Minibinder design review: ribonuclease VapC from Lentisphaeria

Target sequence: MVTNGFLVDTDIIIRHLRGRQGSEIATKLITENLDEIKISVITVSELYAGVKGIAEETQLNKFLDVFEELPVDLEIAAKAGYFKNKWYSSHGSGLADCLIAATADHHKLTLVTGNFKHFPMLEDKLKVDE

Starting binder sequence: SRRRRRRRRRFRRLVRRLKAKRGVTLDDLTEEEKDDVAFIVETVFGPNAPPSLFKSYQNTFDLLMANL

Predicted starting complex, target first:
């Protein structure tokens, strides 16, 4: 398996930042692979949408100072549209998940997520579950 | 921003150097690198650890190296 690092999904980052039960595996993956962690700008948007108060916003700002975000360009957007067209009927794959998946596929990253069923289009993924 | 991207590249280079080189001690790091290690470790480990753990460069360096 050839990989250029990890694309970490929104739910994993939320678990890590909030320190709740079941965050240990997510935290270990992030800390062991600090130089290979990427995040989608879609995940950035989801994280800010979920921030509750100034303390969480400060924590999120610091987290984003450490890790690289990857943008959505036309090629990634088109690929996400293809994924949604193919998988929406069978798996209910939403556009946000398809954009994240397209980002991982385009950059040949291993997707890290707690929810494999959201990403039927990807083979190169690593499940982090409680 | 360009400033944030440069800082992230600096962090990545530092982490890669520390992963690749055996026998690195805290005294081998510049003051800026010690600050970078402390920032990275407090930011990444802080949600799950007591704040007192991050009061010394040695503690933060040891924690980083144990996890690389």
């Amino acid at each position: 398996m050839v990989t250029n690092g990890f694309l970490v999904d929104t739910d994993i980052i939320i678990r890590h930042l909030r320190g709740r039960q079941g965050s240990e595996i997510a935290t270990k993956l992030i800390t062991e692979n600090l130089d290979e962690i990427k995040i989608s700008v879609i995940t950035v948007s989801e994280l800010y949408a979920g921030v509750k108060g100034i303390a969480e916003e400060t924590q999120l700002n610091k987290f984003l100072d450490v890790f690289e975000e990857l943008p959505v360009d036309l090629e990634i957007a088109a690929k996400a549209g293809y994924f949604k067209n193919k998988w929406y009927s069978s798996h209910g794959s939403g556009l946000a998940d398809c954009l994240i998946a397209a980002t991982a596929d385009h950059h040949k990253l291993t997707l890290v997520t707690g929810n494999f069923k959201h990403f039927p289009m990807l083979e190169d993924k690593l499940k982090v579950d409680e | 921003s360009r400033r944030r991207r440069r800082r992230r590249r600096r962090f990545r280079r530092l982490v890669r150097r520390l992963k690749a080189k055996r026998g690195v001690t805290l005294d081998d790091l510049t003051e800026e690198e010690k600050d970078d290690v402390a920032f990275i470790v407090e930011t990444v480990f802080g949600p799950n650890a007591p704040p007192s753990l991050f009061k010394s460069y040695q503690n933060t360096f040891d924690l980083l190296m144990a996890n690389l």

All structures and outcomes here come from computation, and no affinity has been measured.

1. T43A+F45L changes two residues in the binder's second helix. Thr43 rests against target Lys62 and Val66, and Phe45 against target Thr31. Computationally, the double mutant binds far more favorably than the starting design and becomes the running best. Ala43 keeps only the Lys62 contact, Leu45 stays on Thr31, and binder Ile40 now reaches Val66, although binder Asn48 loses its hydrogen bonds to target Ser23 and Thr27. Smaller side chains may let the helix seat better, but neither mutation can be credited alone.

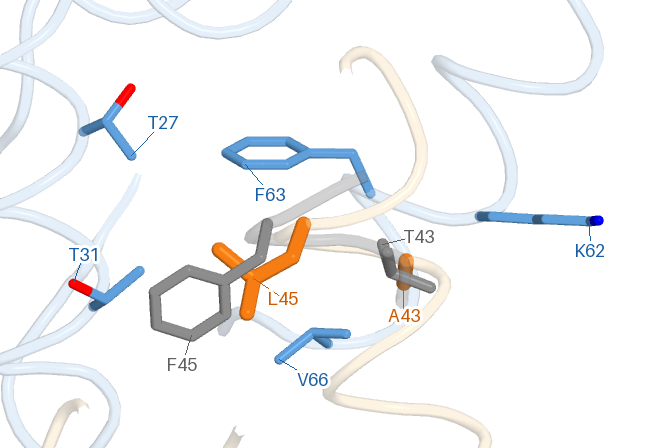
T43A+F45L near target Thr31, Lys62 and Val66, with old side chains in gray, new ones in orange and target residues in blue. These views use one predicted model apiece and draw its polar contacts as dashes; some don't hold up in repeat predictions, and the text doesn't count them.

2. R4K+L68M alters both ends of the binder. Arg4, in the first helix, only grazes target Asp65, and the terminal Leu68 brushes target Thr31 and Leu34. The mutant should bind more avidly than the running best, and replaces it. Lys4 forms a salt bridge with Asp65, while Met68 lies loosely by target Thr31 and Glu32. The new charge pair is the likelier explanation, though it is not tested separately.

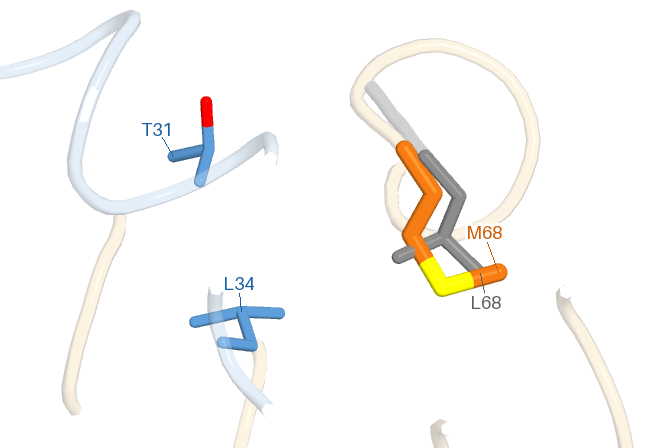
L68M beside target Thr31 and Leu34.

3. E42F+N67D replaces binder Glu42, a second-helix residue salt-bridged to target Lys62, and Asn67, which lightly touches target Thr31 and Glu32 from the fourth helix. The predicted verdict is strongly detrimental, and the pair is dropped. Phe42 lies against Lys62 but cannot pair with its charge. Asp67 contacts Thr31 and brings a negative charge near the acidic Glu32. Either change could be costly.

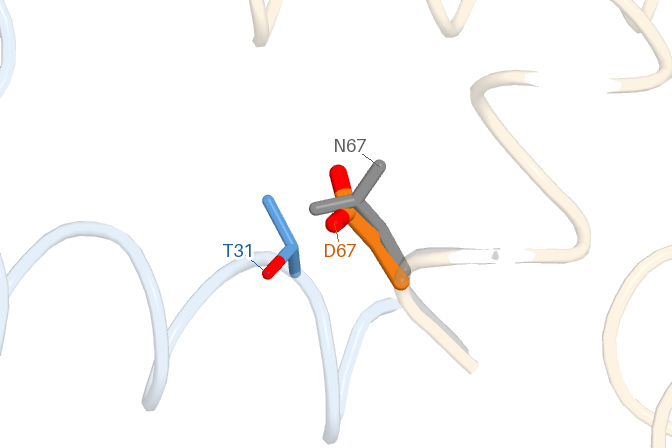
N67D beside target Thr31.

4. R16F+I40V changes one residue in each of the binder's first two helices. Arg16 holds target Asp35 through a salt bridge and a backbone hydrogen bond, and Ile40 sits on target Val66. Predicted affinity moves downward, so the running best stands. Phe16 finds no lasting partner, while Val40 still reaches Val66. Binder Phe11 also leaves Val66, and binder Arg12 loses its salt bridge to target Glu68. Giving up the hold on Asp35 is a plausible cause, though the shorter Val40 may contribute.

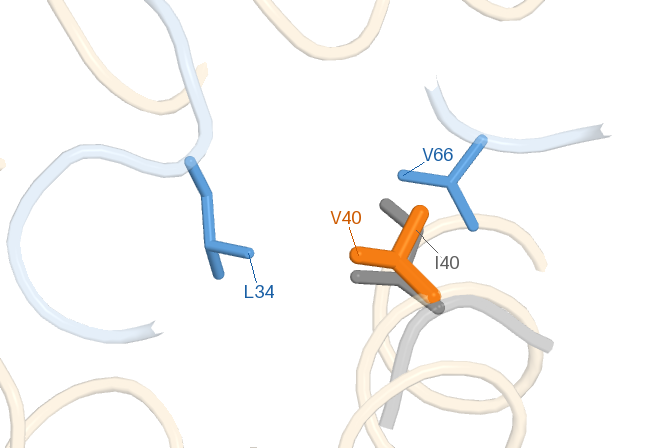
I40V near target Leu34 and Val66.

5. R8N+V41A shortens two binder side chains. Arg8, in the first helix, forms salt bridges with target Asp65 and Glu69 and hydrogen bonds to the backbone of Leu64, Asp65 and Phe67. Val41, in the second helix, has no stable target contact. In the model, the variant binds more favorably than the running best and is carried forward. Asn8 keeps the backbone bond to Phe67, and Ala41 stays out of contact. Binder Lys4 leaves its Asp65 salt bridge and takes over bonds to Leu64, Phe67 and Glu69. The smaller Asn8 may make room for that lysine, although an indirect effect of Ala41 cannot be excluded.

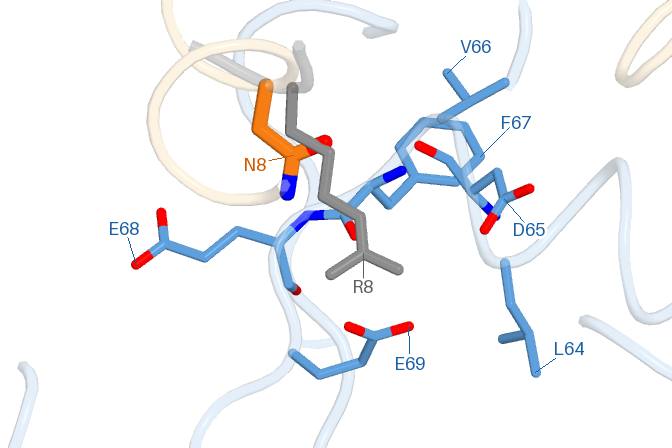
R8N beside the target stretch from Leu64 to Glu69.

6. R7Y+R16A replaces two arginines in the binder's first helix: Arg7, salt-bridged to target Asp65, and Arg16, bound to target Asp35. The mutant should bind much less avidly than the running best and is discarded. Tyr7 and Ala16 make only glancing contacts. The bridge from binder Arg12 to target Glu68 also goes, as does the contact of binder Ile40 with target Val66. The helix probably depends on positive charges to hold this acidic surface.

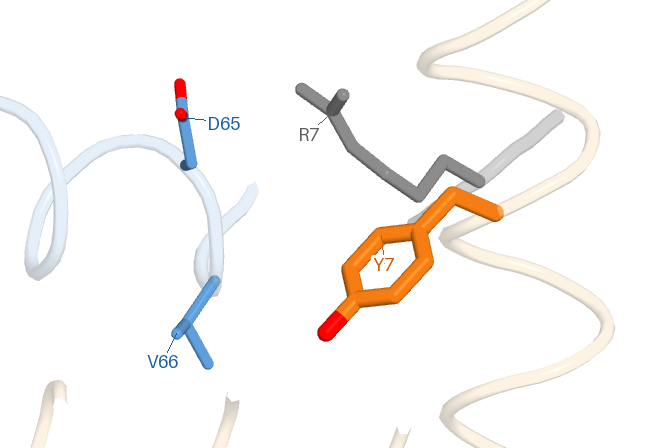
R7Y near target Asp65 and Val66.

7. F39Y+E42M falls in the binder's second helix. Phe39 covers target Asp65 and Val66, while Glu42 has no persistent contact in the current model. The computed verdict is detrimental, and neither mutation is kept. Tyr39 preserves the packing and adds a hydrogen bond to Asp65, and Met42 engages nothing steadily. The contacts do not explain the decline, but they show that an added hydrogen bond is no guarantee of improvement.

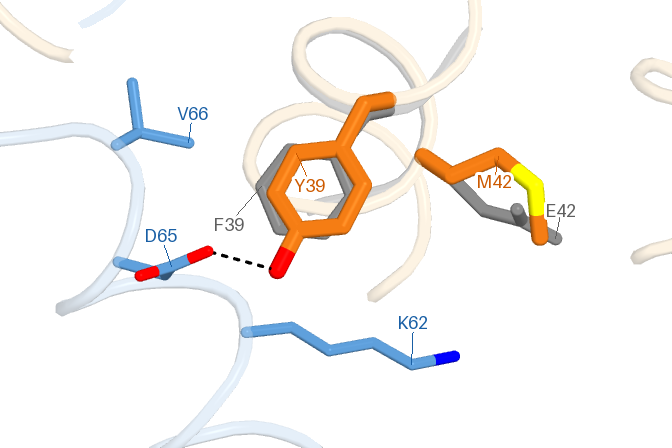
F39Y+E42M near target Lys62, Asp65 and Val66.

8. I40L+A43M also changes the second helix, where binder Ile40 touches target Val66 and binder Ala43 touches target Lys62. Modelled affinity falls sharply, leaving the running best in place. Leu40 adds contact with target Leu34, and Met43 spreads across target Lys62, Phe63 and Val66. Binder Val44, however, loses target Val66 and Phe67, and its backbone hydrogen bond to target His16 passes to Met43. The new side chains appear to push Val44 out of its hydrophobic seat.

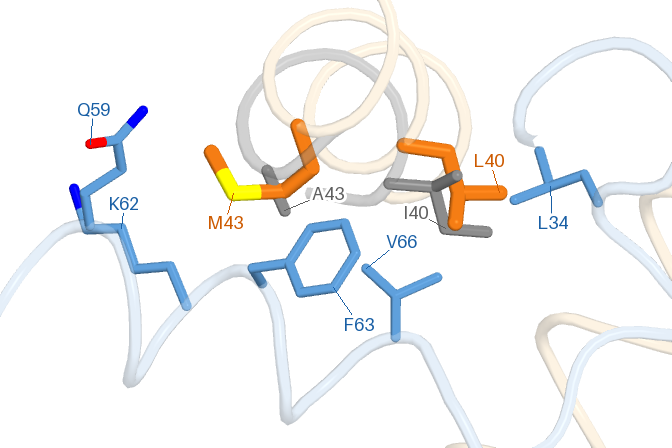
I40L+A43M among target Leu34, Lys62, Phe63 and Val66.

9. N48H lies in the loop after the binder's second helix, where Asn48 only skims target His16, Gly19, Ser23 and Thr27. Computationally, the mutant binds more favorably than the running best and takes its place. His48 rests against His16 and hydrogen-bonds to its side chain, its backbone and Thr27. Binder Asn67 also gains contact with target Thr31. The imidazole ring seems to supply both the reach and the polar atoms this site needs.

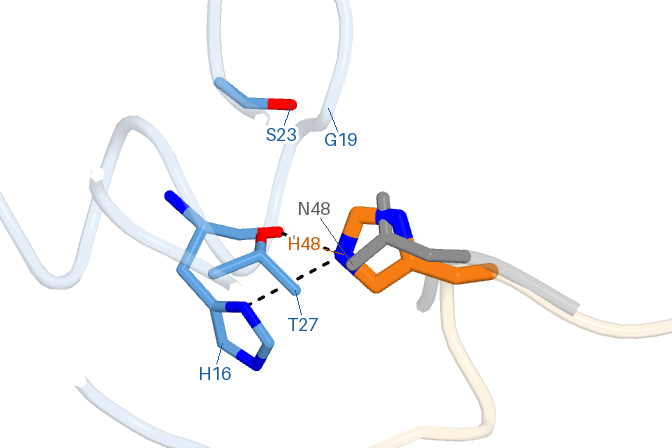
N48H among target His16, Gly19, Ser23 and Thr27.

10. A49V+M68L changes binder Ala49, a loop residue with no regular target contact, and the terminal Met68, which now leans on target Leu34. The mutant should bind less avidly than the running best and is set aside. Val49 gains no partner, Leu68 only brushes the target, and binder Leu45 loses target Thr31. Flexible methionine may reach Leu34 more easily than leucine, consistent with trial 2, but neither trial isolates it.

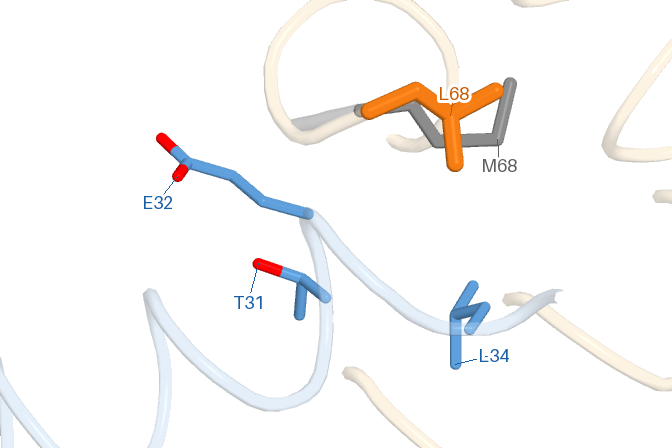
M68L near target Thr31, Glu32 and Leu34.

11. I40Q replaces the binder isoleucine that meets target Val66. The predicted verdict is strongly detrimental, so Ile40 stays. Gln40 still touches Val66, but binder Phe39 no longer does. In the first helix, Lys4 loses its hydrogen bond to target Phe67 and Arg12 its bridge to target Glu68. A polar amide probably fits poorly against this hydrophobic patch and unsettles both helices.

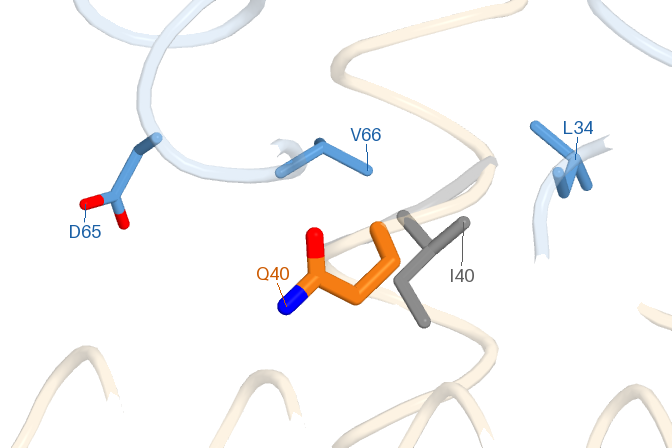
I40Q near target Leu34, Asp65 and Val66.

12. I40Q+N67A combines that mutation at the Val66 contact with a change to binder Asn67, which touches target Thr31 and hydrogen-bonds to it through the binder backbone. Computed affinity drops steeply, and the pair is rejected. Ala67 preserves both Thr31 interactions. The same Lys4 and Arg12 bonds disappear as in trial 11, and binder His48 no longer rests against target His16. Gln40 is enough to account for a large loss, so little can be concluded about Ala67.

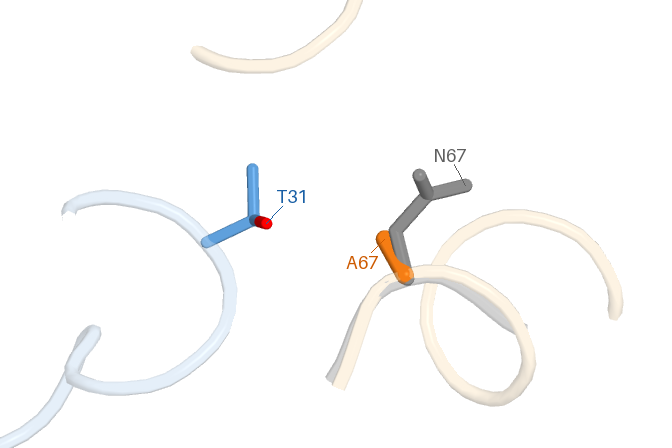
N67A beside target Thr31.

13. D35E lengthens the binder's own Asp35, a second-helix residue that does not steadily meet the target. In the model, the mutant binds comparably to the running best, which is retained. Glu35 also stays clear of the target, and preserving the charge away from the interface presumably changes little.

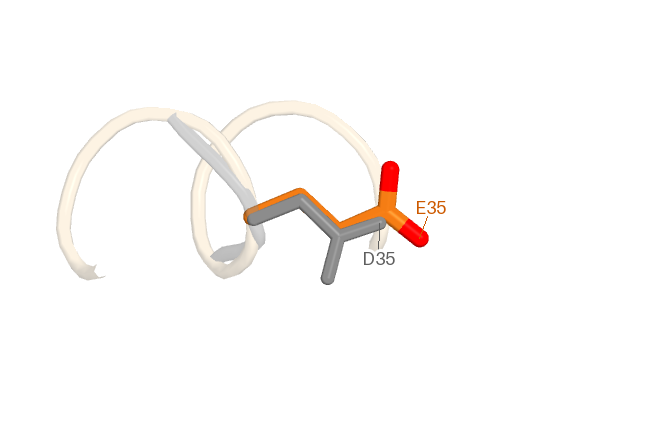
D35E on the binder, with no target residue close enough to draw.

14. N8F+R16D returns to the binder's first helix. Asn8 now hydrogen-bonds to the backbone of target Asp65 and Val66, and Arg16 holds target Asp35. The mutant should bind far less avidly than the running best and is not kept. Phe8 lies against target Phe67 and Glu68 but cannot make those hydrogen bonds, and Asp16 places a negative charge next to Asp35. Binder Lys4 and Arg12 lose their bonds to Phe67 and Glu68, respectively. Charge repulsion and lost polar bonds probably both contribute.

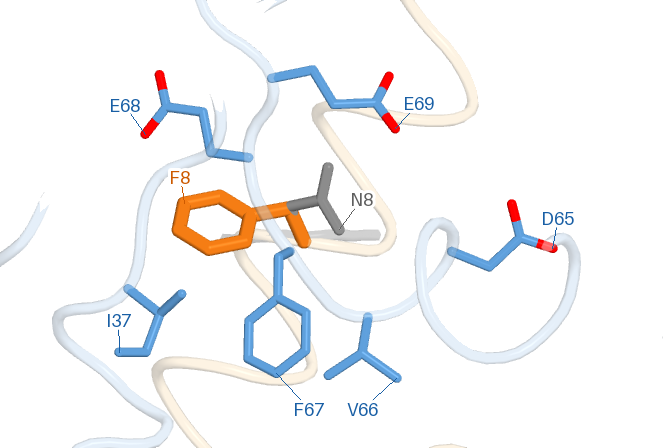
N8F near target Asp65, Val66, Phe67 and Glu68.

15. E32Q neutralizes the binder's Glu32, which sits in the second helix without a lasting target contact. The predicted verdict is inconsequential, and the running best is unchanged. Gln32 makes no steady contact either, suggesting that this charge matters little to the interface.

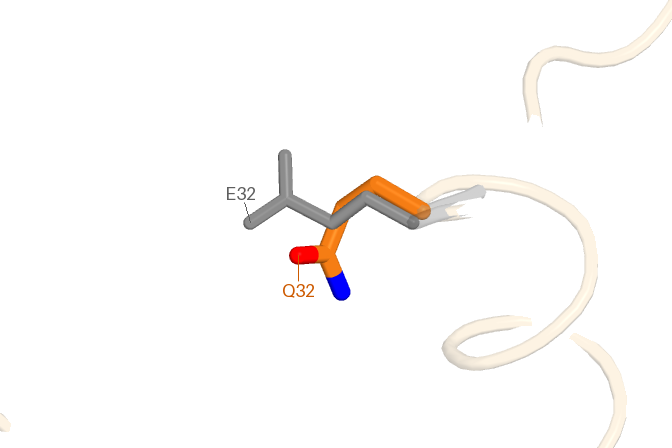
E32Q on the binder, with no target residue near enough to show.

16. H48E replaces the binder's loop histidine, which rests against target His16 and hydrogen-bonds to it and to Thr27. Predicted affinity moves far downward, so His48 remains. Glu48 makes only faint contact with target Ser23 and Thr27, and binder Asn67 loses its packing against target Thr31. Together with trial 9, this suggests that the site rewards histidine's shape and bonding pattern more than polarity alone.

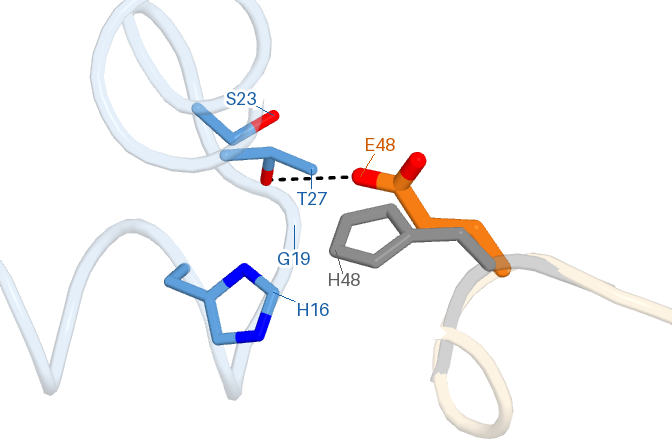
H48E among target His16, Gly19, Ser23 and Thr27.

17. T30S+I40Q changes binder Thr30, a loop residue with no stable target contact, and Ile40, which rests on target Val66. Computationally, the variant binds much less favorably than the running best and is dropped. Ser30 gains no contact, and Gln40 still touches Val66, but binder Phe39 loses it. Salt bridges from binder Arg12 to target Glu68 and from binder Glu42 to target Lys62 also disappear. As in trials 11 and 12, Gln40 is the likely cause.

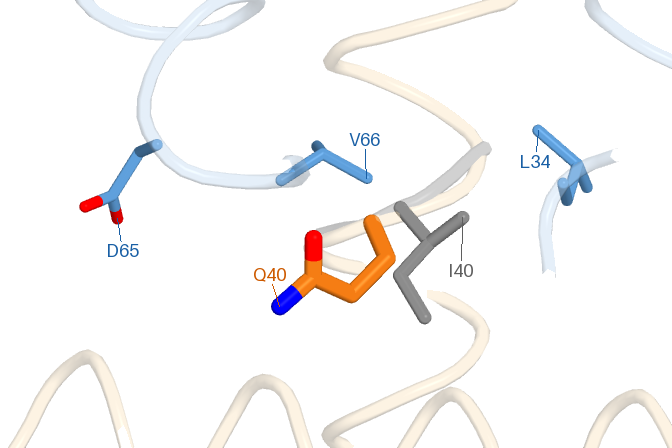
I40Q beside target Leu34, Asp65 and Val66.

The overall best is the design from trial 9, carrying R4K+R8N+V41A+T43A+F45L+N48H+L68M. It is predicted to bind far better than the starting design, and its interface is modelled with confidence.

Final binder sequence: SRRKRRRNRRFRRLVRRLKAKRGVTLDDLTEEEKDDVAFIAEAVLGPHAPPSLFKSYQNTFDLLMANM

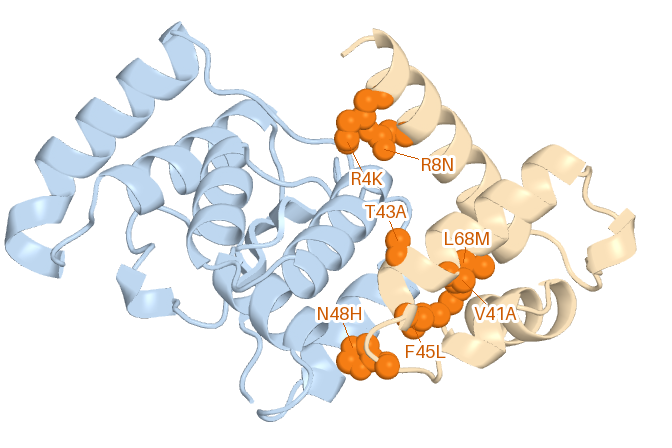
The final complex, with the target in pale blue, the binder in pale orange and side chains that differ from the start as orange spheres.

The predictions favor a binder that meets this target's acidic residues with positive charges along the first helix: Lys4 for target Glu69, Arg7 for Asp65, Arg12 for Glu68, and Arg16 and Lys19 for Asp35. Every variant lacking Arg16 fares worse, though each carries a second mutation. Binder position 8 appears well served by a small polar side chain that bonds to the target backbone.

The target's Leu34, Val66 and Phe67 call for closely fitted hydrophobic side chains, supplied by binder Phe11, Val15, Phe39, Ile40 and Val44, with Met68 also reaching Leu34. The best design keeps a small Ala43 by target Lys62 and Leu45 on target Thr31. The clearest single-mutation evidence favors isoleucine over glutamine at binder position 40, and histidine over asparagine or glutamate at position 48, facing target His16 and Thr27.

The predictions argue against a polar residue at binder position 40 and glutamate at 48 and, less directly, against bulk at 43, an aromatic ring at 8 and loss of positive charge at 7 or 16. Conservative changes at binder positions 32 and 35 appear tolerated but offer no predicted gain.